Interviewer: The target is a lipoyl-binding domain-containing protein from Alphaproteobacteria, and the binder is an antibody Fv.
Target sequence: MTPIVVPEGLWEDGEDAVLSSWLYGEGDAVAEGSVVAEVMVGKTSYEMTAPAAGSLRIAVSEEAEVAGGTVIGHIA
Starting heavy and light chains: VH: EVQLVESGGGLVQPGGSLRLSCAASGFTLSDYDMDWVRQAPGKGLEWVADVVRGGGEEIYNQRFKGRFTLSVDRSKNTLYLQMNSLRAEDTAVYYCARSDYAEPGLIYWGQGTLVTVSS VL: DIQMTQSPSSLSASVGDRVTITCKASQDILDFLAWYQQKPGKAPKLLIYSATSLETGVPSRFSGSGSGTDFTLTISSLQPEDFATYYCQQLLDIPFTFGQGTKVEIK

In silico complex, binder last:
């Protein structure tokens, strides 16, 4: 499985970042580069993209806190 | 037949550098996630780093990120691990390994290459 | 980092015995767990992926169970060739940490 990693350096360390939504469900087919999730920091939304095509495995639920370097899911 | 062959290990002094190679055959290296895993003599396994399939994103165990660097030569179908500022604690057998899409975990392993960091 | 703790560190058993090895994660890792067997001087061999799925070519006496934080590798009838060290690895989040290993010795 291929990890989906939140990029480092998108926001300053110590800010509250939350995985606000998944755009696909567990087991859904996704294409490489598809936006699969959104992370909210204050009023700013950051798009998380699939690094490869395959089936989505969700590791972090909606509303959970995340940081740069967090693995939020995997592509199988 | 899938094969992984590590090379480039040897004896190096503390503070020195080595580049390890993992030559892949039987598959295209960029189609799969590729990992380095190490094992100090008589000790357990330690994950070092991963190159993600496709775009080639490099993911590091943070304890090595400043000293160890991955690279891929697609024309030679070879993964590299550049190790700098080596310390005695880096003495280990270094394995490269490949996962499969449907079966998480490291399915194919090379034979390993020994790195010894000693004065 | 997610810590993986294996129990026991070592064990001795007779051929035919049922052997269980446990692996505990410091946080919920769902089913993102693999089990490996390693014989002296050899690279590790994948036995179980996704906590419970048997890798192709692995004998059916091996099985995995558990989810969340508590996982078990079972050898239903120990064979002489099962002398090895066994490792779990979590694959939920980086660094993808291994347990410290369990050495199985045959009497």
The structures are models, and the effects are judged by computing on the modelled interface, not by experiment. If the glutamine in place of heavy-chain Asp33 variant were made, would it lose grip on the target?

Designer: Yes, its predicted grip would loosen, and by a wide margin. Asp33, counted straight along the chain as printed, sits in the first heavy-chain loop, CDR-H1. It hydrogen-bonds to the target's Thr2 and packs against it. Glutamine's placement is too uncertain to read contacts from. It is also polar, but longer and uncharged, so the compact, charged acid probably matters here. Asp33 stays.

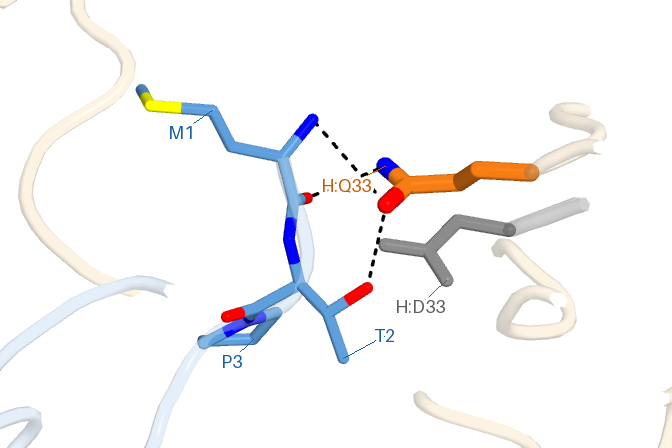
Glutamine (orange) in place of heavy-chain Asp33 (gray), with the target's Met1, Thr2 and Pro3 in blue. In every panel, a dashed line is a polar contact in that particular model; the text follows the consensus of the predictions, so the two can differ.

Interviewer: Next, glycine in place of heavy-chain Arg53. Is binding to the target tightened or loosened?

Designer: Loosened, by the look of the prediction, and severely. Arg53, in CDR-H2, hydrogen-bonds to the target's Thr2 and packs on Thr2 and Ala52. The glycine model isn't reliable enough to show what replaces this. Since glycine has no side chain, the likely cause is simply the loss of arginine's reach and polarity. The working design is still the starting one.

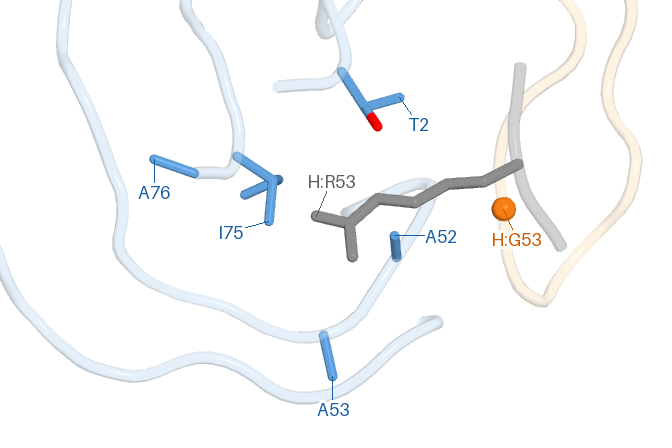
Glycine in place of heavy-chain Arg53, with the target's Thr2, Ala52, Ala53, Ile75 and Ala76.

Interviewer: Now the light chain: methionine in place of Asp93. Is this variant predicted to bind the target more strongly?

Designer: Yes, it appears to bind far more strongly, and it becomes the working design. Asp93, in CDR-L3, packs on the target's Val71 and its side chain hydrogen-bonds to that residue's backbone. Met93 packs on Gly69 instead. Other contacts shift too. Heavy-chain Val52 now packs on Pro51, the backbone of heavy-chain Gly55 bonds to Glu32, and light-chain Phe32 reaches Ala59 but leaves Met1 and Arg57. Light-chain Asp31 loses its salt bridge with Arg57. A flexible, nonpolar side chain may suit this spot better than a charged one, though with so much moving, the gain can't be pinned on Met93's own contact.

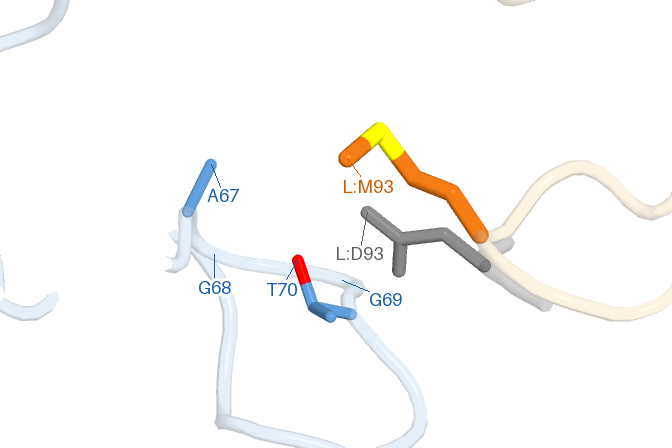
Methionine in place of light-chain Asp93, the old binder laid onto the new pose, with the target's Ala67, Gly68, Gly69 and Thr70.

Interviewer: Verdict on tyrosine in place of light-chain Leu30?

Designer: Detrimental, according to the prediction, and strongly so. Leu30 lies in CDR-L1 and only grazes the target's Ala59. Tyrosine makes no steady contact at all. It is bulkier and carries a polar hydroxyl, so it may fit poorly beside small, nonpolar Ala59, but losing so faint a touch doesn't explain so large a drop. The mutation is dropped.

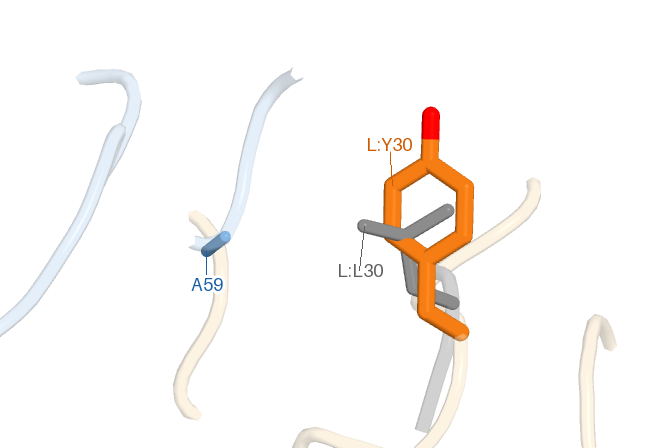
Tyrosine in place of light-chain Leu30, near the target's Ala59.

Interviewer: Compare the leucine in place of heavy-chain Tyr101 variant with the working design: which binds the target more tightly?

Designer: The leucine variant, by prediction, with a plain improvement. This residue is in CDR-H3 and meets the target's Met1 through a backbone-to-backbone hydrogen bond. That bond is the same before and after, so the listed contacts don't show where the gain comes from. One possibility is that tyrosine's large ring is a poor fit here. Leu101 joins Met93 in the working design.

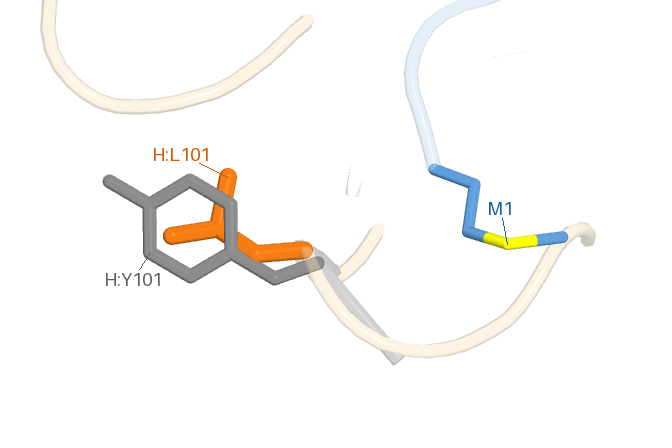
Leucine in place of heavy-chain Tyr101, beside the target's Met1.

Interviewer: If the serine in place of heavy-chain Glu57 variant were made, would it lose grip on the target?

Designer: Yes, its grip is predicted to loosen a great deal. Glu57, in CDR-H2, has only a marginal contact with the target's Pro51, and serine's is just as slight. What does change is nearby: the backbone of heavy-chain Gly55 no longer hydrogen-bonds to the target's Glu32. Whether that accounts for the loss is unclear from this step alone. Glu57 is kept.

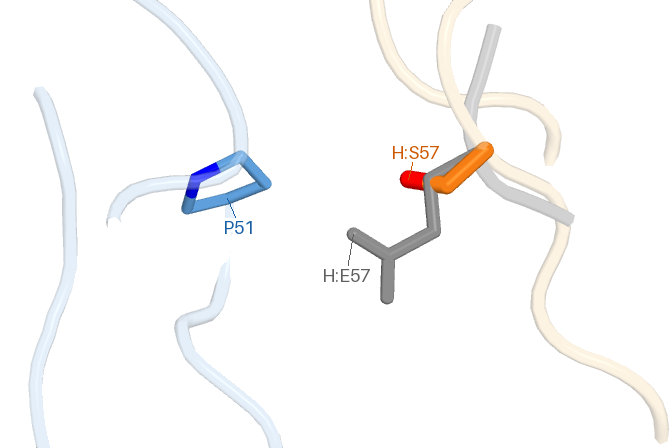
Serine in place of heavy-chain Glu57, near the target's Pro51.

Interviewer: With phenylalanine in place of light-chain Ile94, is binding to the target tightened or loosened?

Designer: Loosened, the model suggests, and heavily. Ile94, in CDR-L3, packs on the target's Val5, Glu8 and Gly69, and its backbone pairs with that of Gly69. The phenylalanine variant can't be placed with confidence, so its contacts are unknown. With isoleucine already touching three residues, a bulky aromatic ring probably has too little room. The working design keeps Ile94.

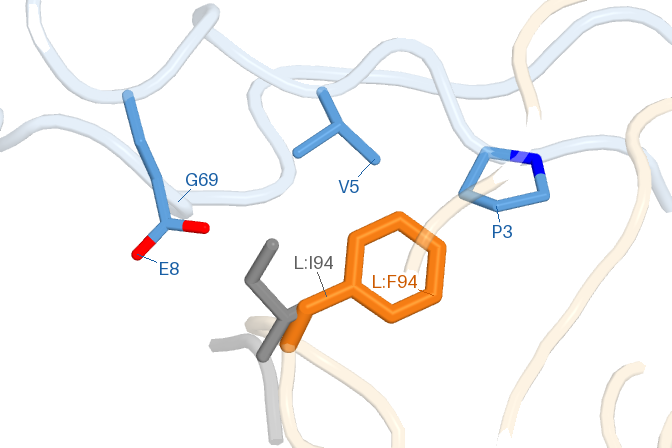
Phenylalanine in place of light-chain Ile94, the variant laid onto the earlier design's pose, with the target's Pro3, Val5, Glu8 and Gly69.

Interviewer: Back to heavy-chain Asp33, this time with leucine in its place. Is that variant predicted to bind more strongly?

Designer: No, it appears to bind much more weakly. Asp33 still has its hydrogen bond to the target's Thr2 and packs there. Leucine, like glutamine earlier, gives no dependable placement. It is nonpolar and can't make a side-chain hydrogen bond, which probably hurts next to Thr2. Asp33 remains.

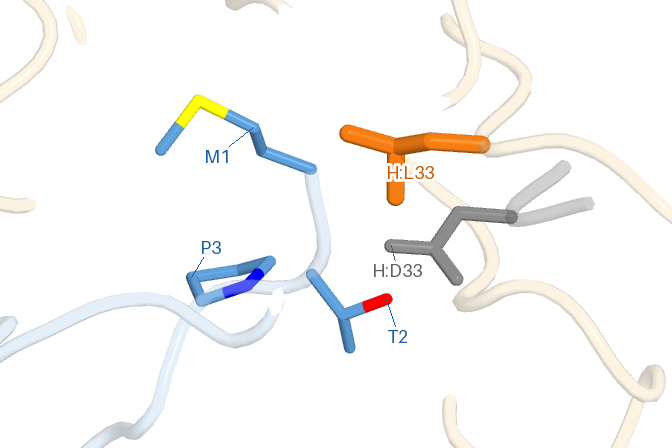
Leucine in place of heavy-chain Asp33, with the target's Met1, Thr2 and Pro3.

Interviewer: Verdict on methionine in place of light-chain Leu92?

Designer: Beneficial, as modelled, by a plain margin. Position 92, in CDR-L3, shares a backbone-to-backbone hydrogen bond with the target's Val71, and methionine keeps it. Neighbouring Met93 now packs on Gly69, while light-chain Phe32 gives up its packing on Val71. Methionine is more flexible than leucine, which may help the loop settle, but the contacts don't settle the matter. The working design now carries Met92, Met93 and heavy-chain Leu101.

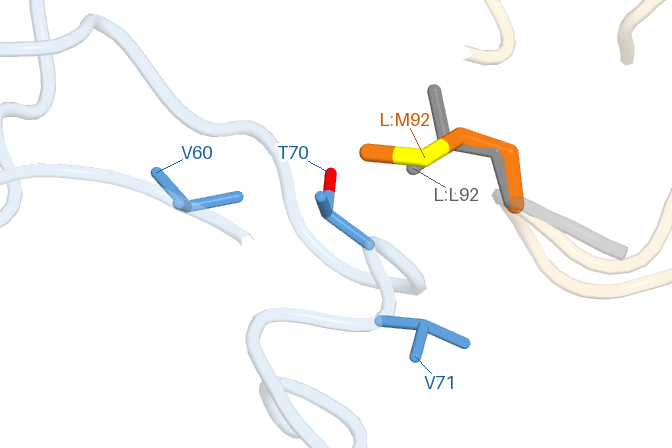
Methionine in place of light-chain Leu92, with the target's Val60, Thr70 and Val71.

Interviewer: Compare glutamate in place of heavy-chain Gly55 with the working design: which binds more tightly?

Designer: Neither; the prediction makes them look equivalent. Gly55, in CDR-H2, offers a backbone hydrogen bond to the target's Glu32. Glutamate keeps that bond and adds packing on Glu32, but it also brings a second negative charge close to the first. Perhaps the extra contact and the repulsion cancel out. The working design doesn't change.

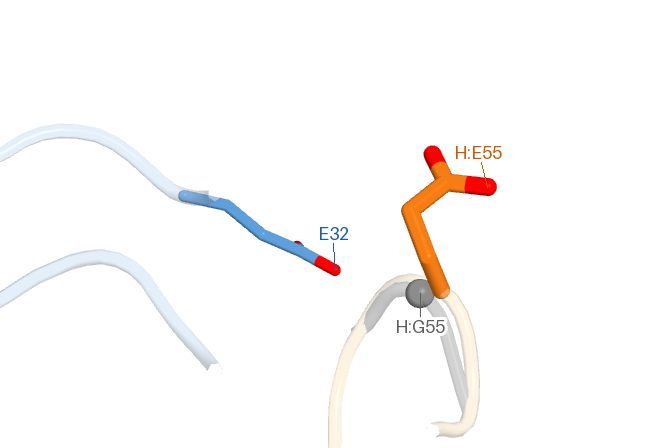
Glutamate in place of heavy-chain Gly55, facing the target's Glu32.

Interviewer: If the leucine in place of heavy-chain Glu57 variant were made, would it lose grip on the target?

Designer: No, its predicted grip stays about the same. Leucine brushes the target's Pro51 as lightly as Glu57 does, and the Gly55 backbone bond to Glu32 disappears, just as it does with serine. Yet serine is costly and leucine isn't, so losing that bond doesn't by itself explain serine's result. The contacts leave the difference open. Glu57 stays in the working design.

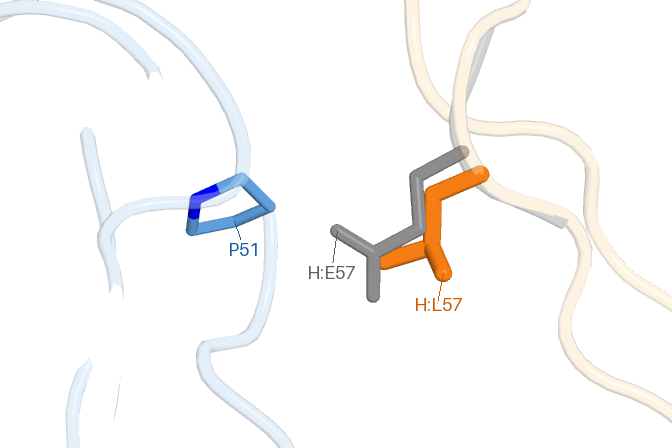
Leucine in place of heavy-chain Glu57, near the target's Pro51.

Interviewer: With glycine in place of heavy-chain Ile59, is binding tightened or loosened?

Designer: Loosened, on this prediction, and by a lot. Ile59, in CDR-H2, lightly touches the target's Val5, and glycine has no steady contact. Glu57 gains packing on Pro51 and light-chain Leu30 on Ala59, but Gly55 loses its bond to Glu32, heavy-chain Pro104 its packing on Met1, and light-chain Ile94 its packing on Glu8. Removing a nonpolar side chain beside a nonpolar residue plausibly hurts, although several contacts move at once. Ile59 is retained.

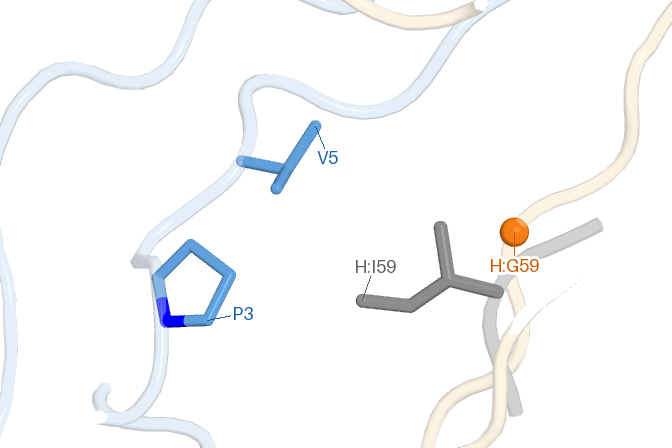
Glycine in place of heavy-chain Ile59, with the target's Pro3 and Val5.

Interviewer: Is the valine in place of heavy-chain Asp33 variant predicted to bind more strongly?

Designer: No, it appears to bind far more weakly. This model is clear enough to read: valine still packs on the target's Thr2, but the hydrogen bond is gone. Light-chain Phe32 gains packing on Val71, and Pro104 loses Met1. Packing alone doesn't seem to replace aspartate's polar contact. Asp33 stays put.

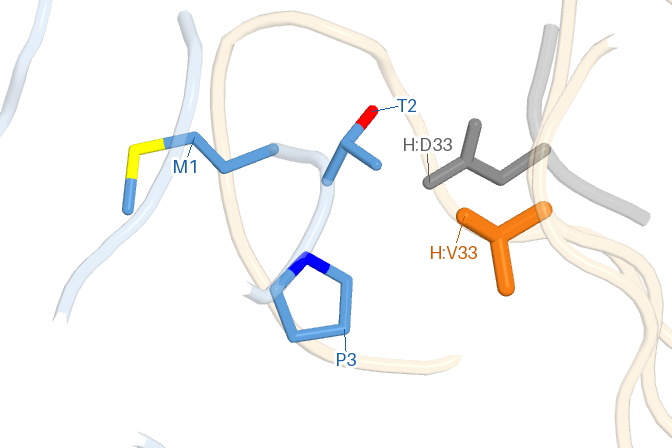
Valine in place of heavy-chain Asp33, with the target's Met1, Thr2 and Pro3.

Interviewer: Leucine in place of heavy-chain Asp33 comes up again, now with light-chain Met92 present. Verdict?

Designer: Detrimental again in the prediction, and again by a large margin. This time leucine can be placed, and it packs on the target's Pro3 rather than Thr2. The hydrogen bonds from Asp33 and Arg53 to Thr2 are both lost, as is Gly55's to Glu32, while Phe32 picks up Val71. A nonpolar side chain can't supply the polar contact Thr2 gets from aspartate. The working design is unchanged.

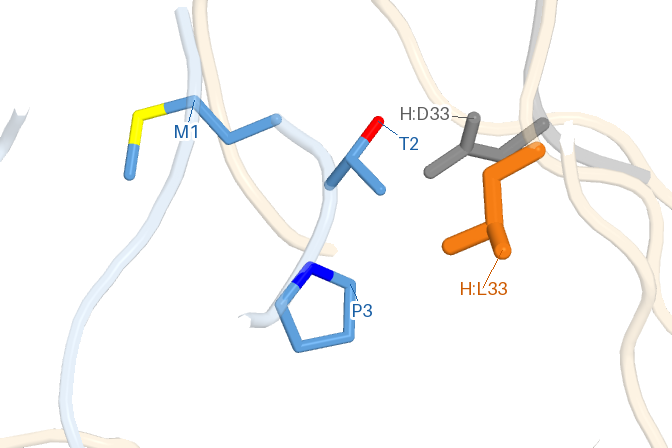
Leucine in place of heavy-chain Asp33 in the design carrying light-chain Met92, with the target's Met1, Thr2 and Pro3.

Interviewer: Compare aspartate in place of heavy-chain Leu101 with the working design: which binds more tightly?

Designer: Neither; they come out equivalent in the prediction. The backbone-to-backbone hydrogen bond with the target's Met1 survives the mutation. Leucine and aspartate differ greatly in polarity but are both smaller than the original tyrosine, so size may matter more than polarity here. Leu101 is kept.

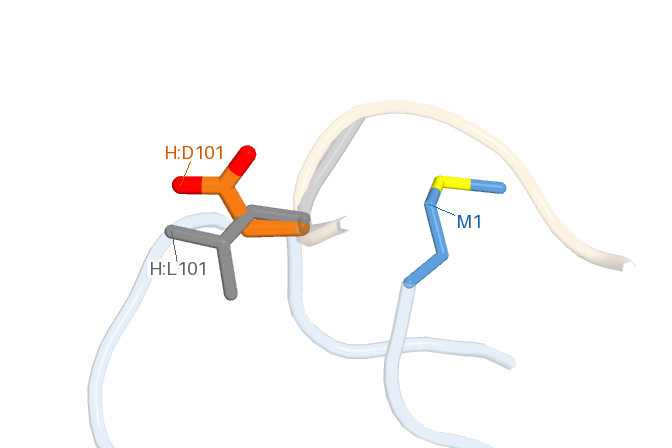
Aspartate in place of heavy-chain Leu101, beside the target's Met1.

Interviewer: If the tyrosine in place of heavy-chain Asp33 variant were made, would it lose grip?

Designer: Yes, its predicted grip would loosen markedly. The model gives no trustworthy position for tyrosine, so its contacts can't be described. It has a polar hydroxyl, but on a big aromatic ring and without aspartate's charge, which is probably a poor exchange beside Thr2. Asp33 holds its place.

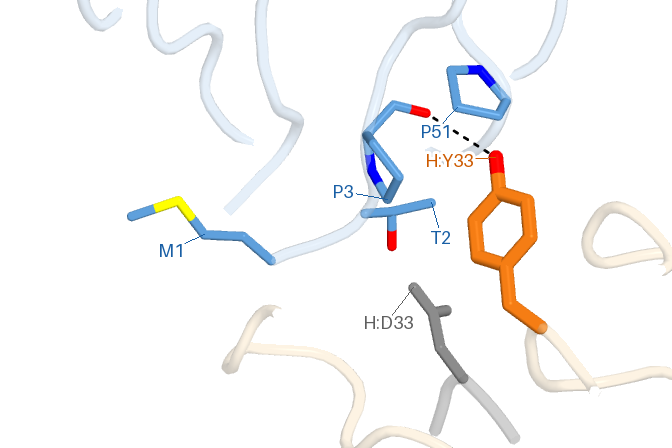
Tyrosine in place of heavy-chain Asp33, with the target's Met1, Thr2, Pro3 and Pro51.

Interviewer: With threonine in place of light-chain Ile94, is binding tightened or loosened?

Designer: Seemingly neither, as predicted. Threonine gives up isoleucine's packing on the target's Val5, Glu8 and Gly69 but hydrogen-bonds to Glu8 and keeps the backbone pairing with Gly69. Heavy-chain Ile59 packs on Val5, while Pro104 loses Met1. The new polar contact may offset the lost packing. Ile94 remains in the working design.

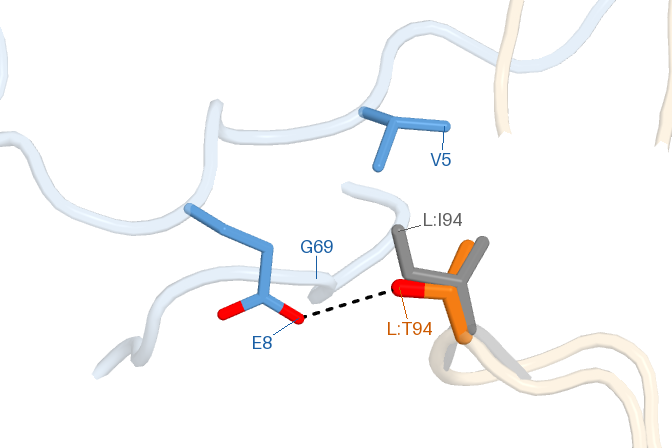
Threonine in place of light-chain Ile94, with the target's Val5, Glu8 and Gly69.

Interviewer: Is leucine in place of heavy-chain Arg53 predicted to bind more strongly?

Designer: No, it appears to bind more weakly, a plain loss. In the working design, Arg53 hydrogen-bonds to the target's Thr2 and to the backbones of Ala53 and Ile75, and packs on Ala52. Leucine keeps only the packing. Leu30 gains Ala59, and Gly55 loses Glu32. Leucine has bulk but no polar group to replace arginine's hydrogen bonds, the likeliest reason for the drop. Arg53 stays.

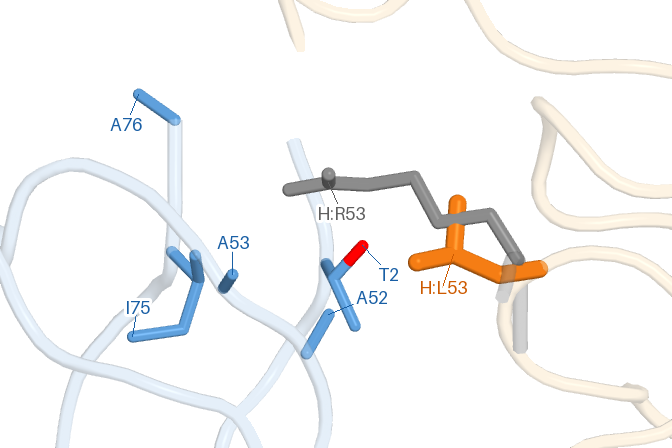
Leucine in place of heavy-chain Arg53, with the target's Thr2, Ala52, Ala53, Ile75 and Ala76.

Interviewer: Which design comes out on top?

Designer: The one with heavy-chain Leu101 and light-chain Met92 and Met93, predicted to bind far better than the start.
Final heavy and light chains: VH: EVQLVESGGGLVQPGGSLRLSCAASGFTLSDYDMDWVRQAPGKGLEWVADVVRGGGEEIYNQRFKGRFTLSVDRSKNTLYLQMNSLRAEDTAVYYCARSDLAEPGLIYWGQGTLVTVSS VL: DIQMTQSPSSLSASVGDRVTITCKASQDILDFLAWYQQKPGKAPKLLIYSATSLETGVPSRFSGSGSGTDFTLTISSLQPEDFATYYCQQLMMIPFTFGQGTKVEIK

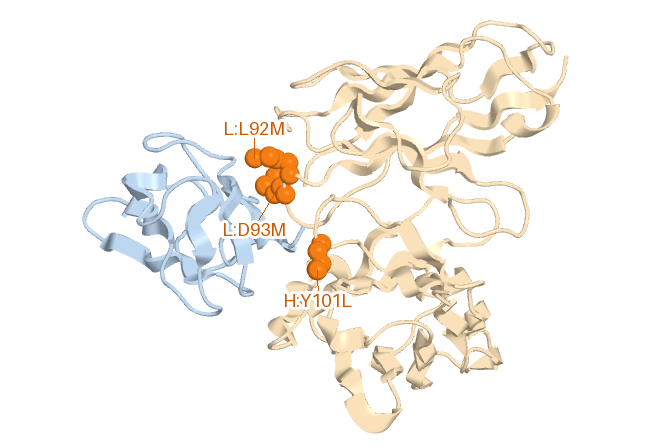
The whole final complex, target pale blue and binder pale orange, with the side chains that differ from the start as orange spheres.

Interviewer: So what does this target want from a binder?

Designer: The predictions favor a polar anchor at the target's Thr2. Heavy-chain position 33 wants aspartate: glutamine, leucine, valine and tyrosine all cost a great deal. Position 53 wants arginine, for its hydrogen bonds as well as its reach, so avoid glycine and leucine. Position 59 favors a nonpolar side chain such as isoleucine over glycine.

On the light chain, methionine is favored at 93 over aspartate and at 92 over leucine, though neighbouring contacts shift in both steps. Position 94 accepts isoleucine or threonine but not bulky phenylalanine, and position 30 prefers leucine to tyrosine.

Some positions are more forgiving. Heavy-chain 101 meets Met1 through its backbone, and leucine or aspartate serves better than tyrosine. Position 55 takes glycine or glutamate. Position 57 takes glutamate or leucine but not serine, for reasons the contacts don't reveal. Above all, avoid trading the polar side chains at heavy-chain 33 and 53 for nonpolar ones: the packing that remains doesn't make up for the lost hydrogen bonds in these models.